# Antibody variants against a Yersinia phage-like protein

Target, a phage-like protein from Yersinia: MADKLIRLASNCSVMASDILSVEVNCNGYIVVTTSAGKYDAEVGYGELTYQARDRLINEINKALE

Starting antibody Fv, numbered sequentially along each chain: VH: QVQLVQSGAEVKKPGASVKVSCKASGYSILLDDIHWVRQAPGQGLEWMGRIFIRIGDTKYAPRLQDRVTMTRDTSTSTVYMELSSLRSEDTAVYYCAREQSPSPKYWGQGTTVTVSS VL: DVVMTQSPLSLPVTLGQPASISCKSSQSLLFPDGTNLLNWFQQRPGQSPRRLIYWASTRDSGVPDRFSGSGSGTDFTLKISRVEAEDVGVYYCMQSLQLPWTFGQGTRLEIK

Predicted complex (target, then binder):
């Protein structure tokens, strides 16, 4: 099975297969839960927070196909 | 395209349980969440809960959390909502829905559950 | 829970005339990124809900431009500039800021 790195931030990438959930917390941060822990994900230039969550979910789901 | 297809109508007696299925097609979905919303006859919409398909993690409406269970089968892209200890006020159309920023966009066709003695 | 209150609950409207529906929340729906997590749904008779507006004012794809949303914080409005026969149905506001998601009571739009 091909696995791909998913870029969460400029200095943070995780394997798609390690990602368990992508959630938005009440403070407006995107929190990615992995087998190794939780990481914040960056919102891209010109993106709203939920747009960024949707982009990441689609990217991860596509990588896991 | 994304399509949510629900199981057929159910008639149940008070005290029984009902399990409604919702199959996602047109995509392979592991990290998506599926929400359940119900609507009693002539009434408004009530959010029941959601499930993350990949890990099976759930969050339920406090009013229902002692009676509702949501599960999934990732191999068939199907989620299930089970409501136990049915009462006449649980008579409703039950919808599954998939979120697309920041709220549900894709809705199943609805499943009518009738609870009568 | 966030309480969502719609008015009016019944809205008879003449074809071609404007309609306006108010939705008020018991607490601010403003999210840290500046968006308001307020959504509008249309439910035509016998159909599943259809999302019309998200982020208080953004039309979903395929929604006619005669539908517009406005408001911020706790006070929101859905407007239909010229009501058409196909607009008959019940309109719900919904907050998606926090779980449980909560809906307004619904506004039944009818042609008089």
């Amino acid at each position: 099975m091909a696995d791909k790195l998913i870029r969460l931030a400029s200095n943070c990438s995780v394997m798609a297969s390690d990602i368990l959930s992508v959630e938005v917390n009440c403070n407006g941060y995107i929190v990615v839960t992995t087998s190794a822990g939780k990481y914040d994900a960056e919102v891209g230039y010109g993106e709203l927070t939920y747009q960024a969550r949707d982009r990441l979910i689609n990217e991860i789901n596509k990588a896991l196909e | 395209q994304v399509q949510l297809v629900q199981s057929g109508a159910e008639v149940k007696k008070p005290g029984a349980s009902v399990k409604v299925s919702c199959k996602a097609s047109g995509y392979s979905i592991l990290l998506d969440d599926i929400h359940w919303v119900r609507q009693a006859p002539g009434q408004g919409l009530e959010w029941m809960g959601r499930i993350f398909i990949r890990i099976g993690d759930t969050k339920y409406a406090p009013r229902l959390q002692d009676r509702v269970t949501m599960t999934r089968d990732t191999s068939t892209s199907t989620v299930y909502m089970e409501l136990s200890s049915l009462r006449s006020e649980d008579t409703a159309v039950y919808y599954c829905a998939r979120e697309q920023s920041p709220s549900p966009k894709y809705w199943g066709q609805g499943t009518t559950v009738t609870v009568s003695s | 829970d966030v309480v969502m209150t719609q008015s009016p609950l019944s809205l008879p409207v003449t074809l071609g005339q404007p309609a306006s529906i108010s939705c008020k929340s018991s607490q601010s729906l403003l999210f840290p990124d500046g968006t308001n997590l307020l959504n509008w749904f249309q439910q035509r008779p016998g159909q599943s809900p259809r999302r019309l507006i998200y982020w208080a004012s953004t039309r979903d794809s395929g929604v006619p431009d005669r539908f517009s949303g406005s408001g911020s914080g706790t006070d929101f409005t859905l407007k239909i500039s010229r009501v058409e026969a196909e607009d008959v149905g019940v309109y719900y506001c919904m907050q998606s800021l926090q779980l449980p998601w909560t809906f307004g009571q619904g506004t039944r739009l009818e042609i008089k």

All structures here are modeled, so every binding effect is a prediction rather than a measurement.

## 1. Heavy Glu99

Aspartate in place of heavy Glu99 improves predicted binding, and this variant becomes the incumbent. The glutamate forms a salt bridge with target Arg53, which the shorter aspartate hardly reaches. Meanwhile, heavy Leu31 gains packing against target Ser21. A small shift in fit may compensate for the bridge, but the contacts do not clearly explain the gain.

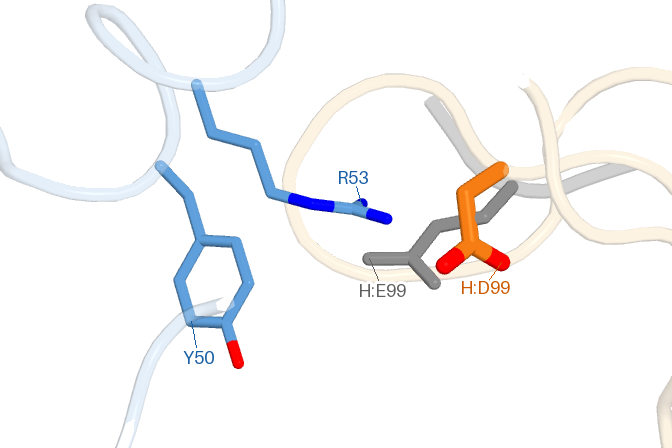
Aspartate (orange) in place of heavy Glu99 (gray), with target Tyr50 and Arg53 (blue). In every panel, a dashed line is a polar contact in that particular model; a bond that most other predictions lack is treated as absent in the text.

## 2. Heavy Phe52 and Ser101, light Leu37

With asparagine in place of heavy Phe52, lysine in place of heavy Ser101 and tryptophan in place of light Leu37, computed binding goes down sharply. In the incumbent, these residues respectively pack against target Glu23, hydrogen-bond to target Asp54 and the Tyr50 backbone, and graze target Tyr50. The variant cannot be placed reliably on the target. Two larger side chains may crowd Tyr50, although no single mutation can be blamed.

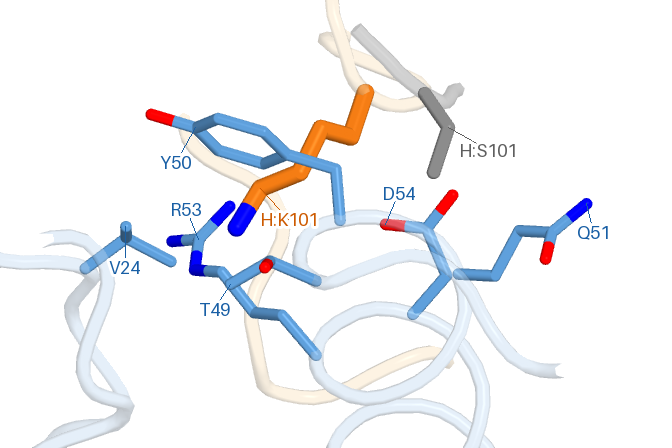
Lysine in place of heavy Ser101, overlaid on the incumbent's pose near target Tyr50, Arg53 and Asp54.

## 3. Heavy Tyr27 and Leu31, light Asp33

Tryptophan in place of heavy Tyr27, isoleucine in place of heavy Leu31 and tyrosine in place of light Asp33 are together computed to be very unfavorable. Heavy Tyr27 has no consistent target contact, but heavy Leu31 rests against target Ser21, Ile57 and Ile60, and light Asp33 hydrogen-bonds to the side chain and backbone of target Thr49. Disturbing either attachment could account for the loss, though the new arrangement is too uncertain to tell.

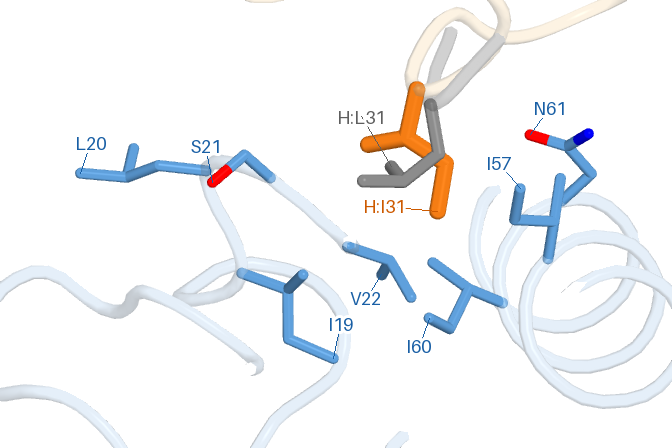
Isoleucine in place of heavy Leu31, with target Ser21, Ile57, Ile60 and Asn61.

## 4. Heavy Ser28

Histidine in place of heavy Ser28 leaves predicted binding essentially unchanged, and the incumbent stands. A hydrogen bond from the serine's backbone to target Asn61 gives way to histidine packing against target Glu65, apparently an even exchange.

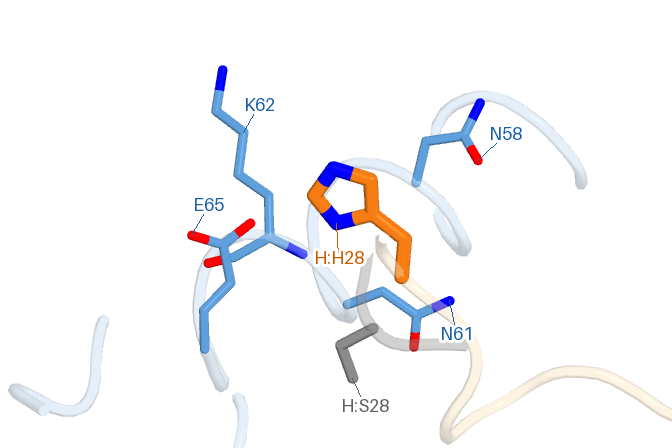
Histidine in place of heavy Ser28, with target Asn61 and Glu65.

## 5. Heavy Ser103

Computed binding goes down with threonine in place of heavy Ser103. Neither residue keeps a steady contact with the target, so the contacts offer no explanation. Threonine's branched side chain may alter the shape of the heavy CDR3 loop. Serine stays.

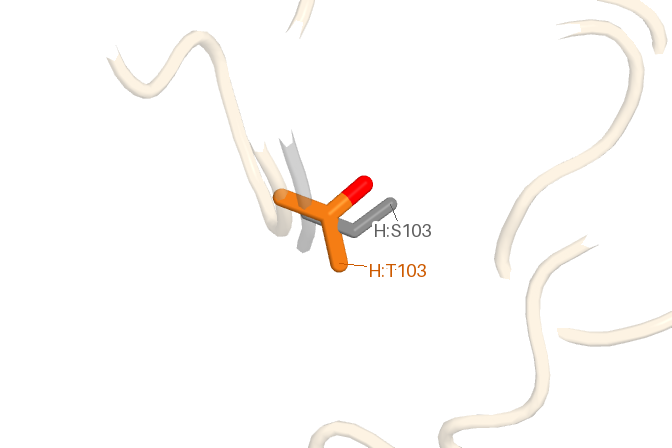
Threonine in place of heavy Ser103, with no target residue near enough to show.

## 6. Heavy Arg54 and Ser101, light Phe31

This variant has leucine in place of heavy Arg54, lysine in place of heavy Ser101 and aspartate in place of light Phe31, and predicted binding is greatly reduced. Leucine cannot reproduce the arginine's hydrogen bonds to the target backbone at Ser17 and Ile19. Lysine is far longer than the serine beside target Tyr50 and Asp54, and aspartate puts a charge where a ring meets target Val24, Gly28, Thr49 and Tyr50. Any of these could contribute, and no dependable model of the complex emerges.

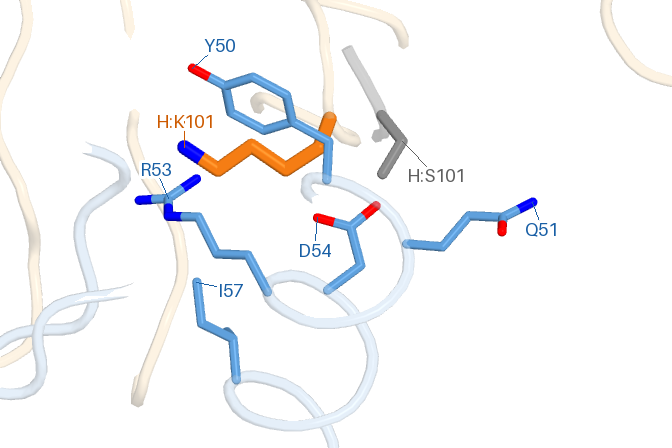
Lysine in place of heavy Ser101, superimposed on the incumbent's pose near target Tyr50, Asp54 and Ile57.

## 7. Heavy Arg54

Valine in place of heavy Arg54 is computed to be unfavorable. Arginine reaches the backbone of target Ser17 and Ile19 to form hydrogen bonds, whereas the short, nonpolar valine only brushes target Ile19 and Leu20. Heavy Leu31, Asp32 and Pro102 also lose their respective contacts with target Ser21, Asn61 and Tyr50, suggesting that the arginine helps seat the wider interface. It is retained.

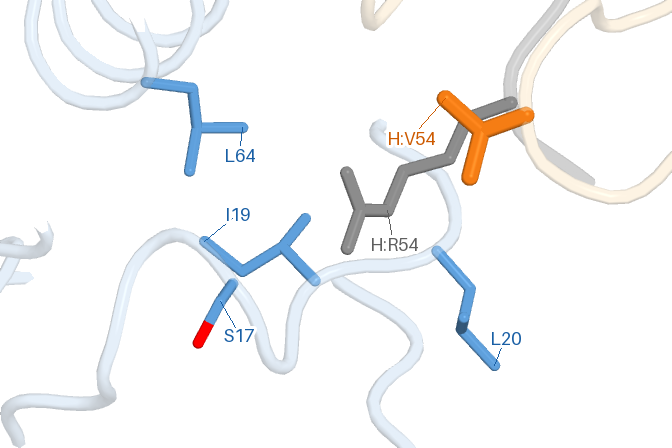
Valine in place of heavy Arg54, with target Ser17, Ile19 and Leu20.

## 8. Heavy Asp33

With tyrosine in place of heavy Asp33, computed binding goes up sharply, making this variant the incumbent. The aspartate's salt bridge with target Arg53 is replaced by a hydrogen bond to the backbone of target Val22, in a strand. Light Leu37 gains packing against target Tyr50, while heavy Leu31, Asp32 and Phe52 lose contacts with target Ser21, Asn61 and Glu23, respectively. Tyrosine may fill the space between helix and strand better, its ring carrying a hydroxyl to partners beyond aspartate's reach.

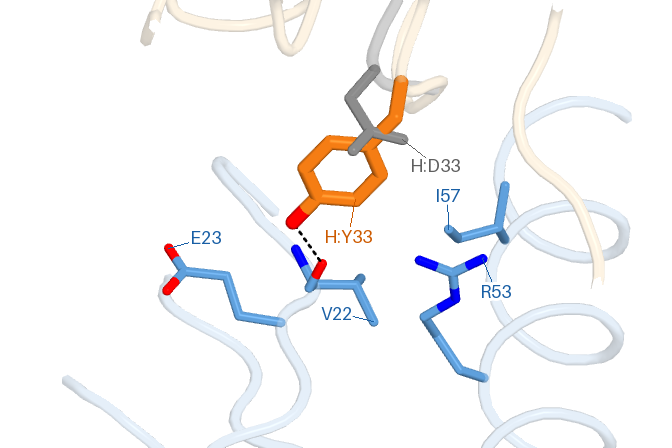
Tyrosine in place of heavy Asp33, with target Val22, Glu23, Arg53 and Ile57.

## 9. Heavy Gln100

Lysine in place of heavy Gln100 greatly reduces predicted binding, and the incumbent is kept. Glutamine lightly touches target Arg53 and Asp54, while lysine only skims Asp54 and forms no salt bridge. Despite some new packing elsewhere, heavy Leu30 loses target Asn61 and Leu64, light Leu37 loses target Tyr50, and heavy Asp57 approaches the like charge of target Glu23. The cost seems to come from this broader rearrangement.

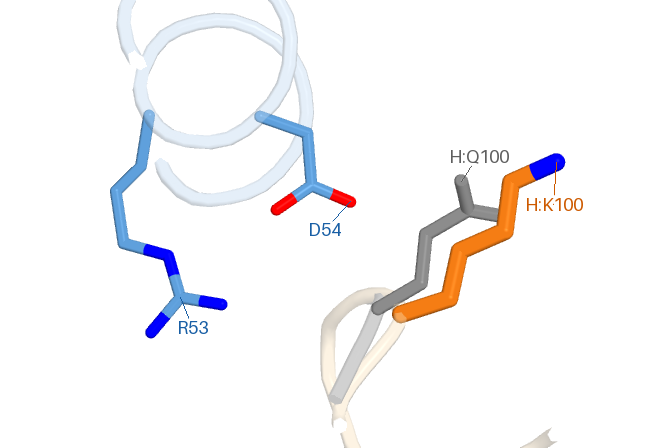
Lysine in place of heavy Gln100, with target Arg53 and Asp54.

## 10. Heavy Ile55

Phenylalanine in place of heavy Ile55 is computed to be strongly unfavorable. Isoleucine lies against target Leu20, and the ring reaches both Leu20 and Ile19. However, heavy Arg54 loses its own packing against target Leu20, and heavy Asp57 nears target Glu23. The added bulk may displace its neighbor and bring the two acids together.

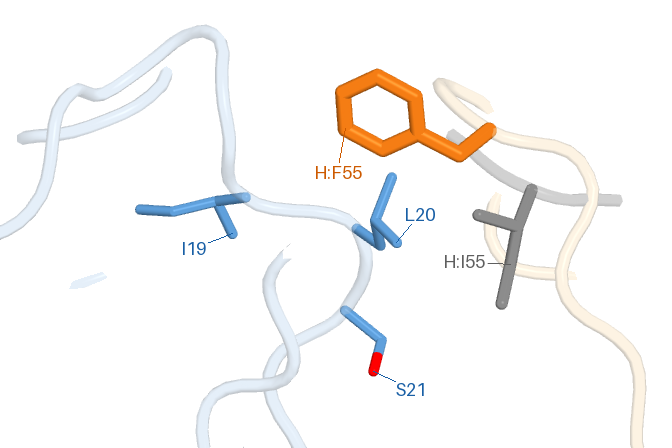
Phenylalanine in place of heavy Ile55, with target Ile19, Leu20 and Ser21.

## 11. Heavy Leu31, light Pro32 and Trp55

Computed binding drops steeply with lysine in place of heavy Leu31, alanine in place of light Pro32 and tyrosine in place of light Trp55. The original leucine contacts target Ile19 and Ile60, the proline target Asn27 and Gly28, and the tryptophan target Leu48 and Gln51. A charge among nonpolar residues and smaller packing surfaces are plausible costs, but the variant's position on the target is unresolved and the effects cannot be separated.

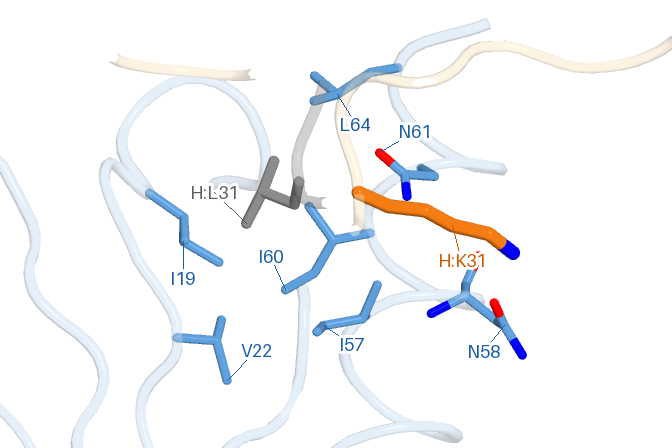
Lysine in place of heavy Leu31, overlaid on the incumbent's pose near target Ile19, Ile60 and Asn61.

## 12. Heavy Ile55

Predicted binding is reduced by leucine in place of heavy Ile55. Packing against target Leu20 loosens to glancing contact with Leu20 and Ser21. Other packing appears, but heavy Tyr33 loses its bond to target Val22, heavy Leu30 leaves target Leu64 and light Leu37 leaves target Tyr50. Since the two isomers match in size, the position of the branch probably matters. Isoleucine stays.

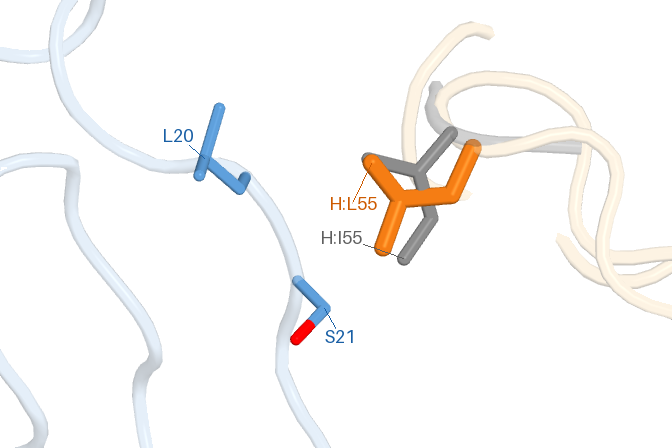
Leucine in place of heavy Ile55, with target Leu20 and Ser21.

## 13. Heavy Asp99 and Pro102, light Pro32

Tyrosine in place of heavy Asp99, serine in place of heavy Pro102 and histidine in place of light Pro32 send computed binding far down. In the current incumbent, heavy Asp99 does form a salt bridge with target Arg53, and tyrosine offers only packing there. Serine keeps the contact with target Tyr50, while histidine gives up target Asn27 and hydrogen-bonds to Thr49 and the Gly28 backbone. Heavy Leu30 and Tyr33 lose their bonds to target Asn61 and Val22. These losses and the missing charge pair may outweigh the new bonds, though each mutation's share is unknown.

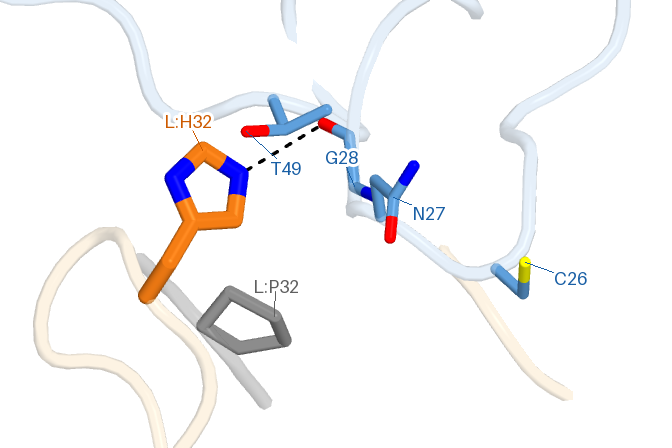
Histidine in place of light Pro32, with target Asn27, Gly28 and Thr49.

## 14. Light Phe31

With valine in place of light Phe31, predicted binding is greatly reduced. The phenylalanine spans target Val24, Gly28, Thr49 and Tyr50, where strand and helix meet, and the valine variant yields no trustworthy bound structure. A small branched side chain probably cannot cover this patch, even though it is hydrophobic.

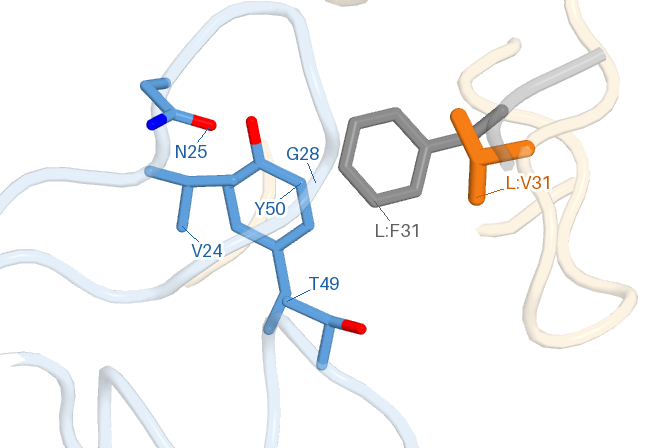
Valine in place of light Phe31, with target Val24, Gly28, Thr49 and Tyr50.

## 15. Heavy Phe52, Asp99 and Gln100

Leucine in place of heavy Phe52, glutamate in place of heavy Asp99 and lysine in place of heavy Gln100 are together computed to be favorable, and all are carried forward. Leucine preserves the packing against target Ser21, and glutamate the salt bridge with target Arg53. Unlike the loosely engaged glutamine, lysine lies against target Asp54 and hydrogen-bonds to Asn58.

Heavy Leu31 gains target Ser21 and Ile57, and heavy Asp32 regains target Asn61, although heavy Tyr33 lets go of target Val22 and light Leu37 of target Tyr50. Lysine alone is computed to be very unfavorable in variant 9, so its effect appears to depend on the accompanying mutations. None can be credited individually.

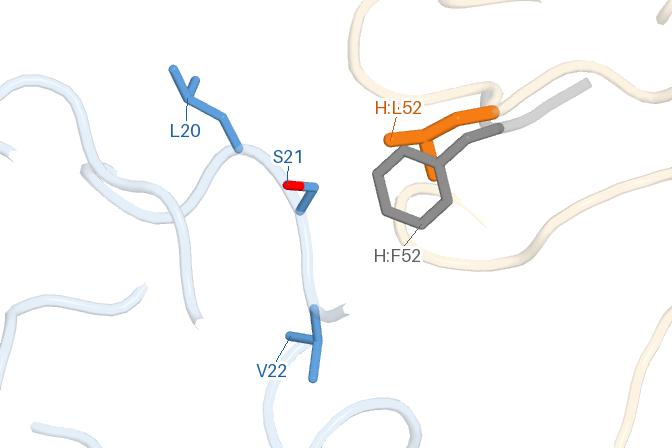
Leucine in place of heavy Phe52, with target Leu20, Ser21 and Val22.

## What the predictions favor

Variant 15 is the best overall, with predicted binding far above that of the start and a confidently modeled interface. It differs from the start at heavy Tyr33, Leu52 and Lys100.

Its sequence: VH: QVQLVQSGAEVKKPGASVKVSCKASGYSILLDYIHWVRQAPGQGLEWMGRILIRIGDTKYAPRLQDRVTMTRDTSTSTVYMELSSLRSEDTAVYYCAREKSPSPKYWGQGTTVTVSS VL: DVVMTQSPLSLPVTLGQPASISCKSSQSLLFPDGTNLLNWFQQRPGQSPRRLIYWASTRDSGVPDRFSGSGSGTDFTLKISRVEAEDVGVYYCMQSLQLPWTFGQGTRLEIK

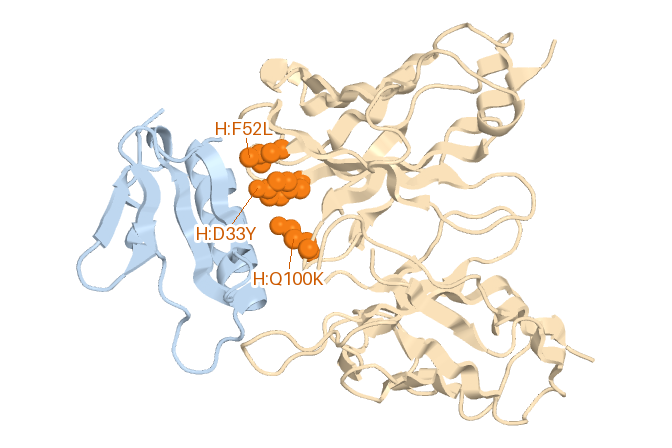
The final complex, with the target pale blue, the binder pale orange and side chains that differ from the start as orange spheres.

The predictions favor an aromatic ring at light 31, covering the patch around target Val24 and Tyr50. They also favor tyrosine over aspartate at heavy 33, where it hydrogen-bonds to target Glu23 in the final model. Along target Ser17 to Leu20, they prefer a long hydrogen-bond donor, arginine, at heavy 54 and isoleucine at heavy 55.

Against the target helix, the best model pairs an acid at heavy 99 with Arg53, a small serine at heavy 101 with Asp54, and a nonpolar leucine at heavy 31 with Ile57 and Ile60. Light Asp33 holds target Thr49. Support for these roles is less direct, because their chemistry is changed only in combined mutations.

The predictions argue against shrinking light Phe31 or heavy Arg54, enlarging or reshaping heavy Ile55, putting threonine at heavy 103, and introducing heavy Lys100 on its own.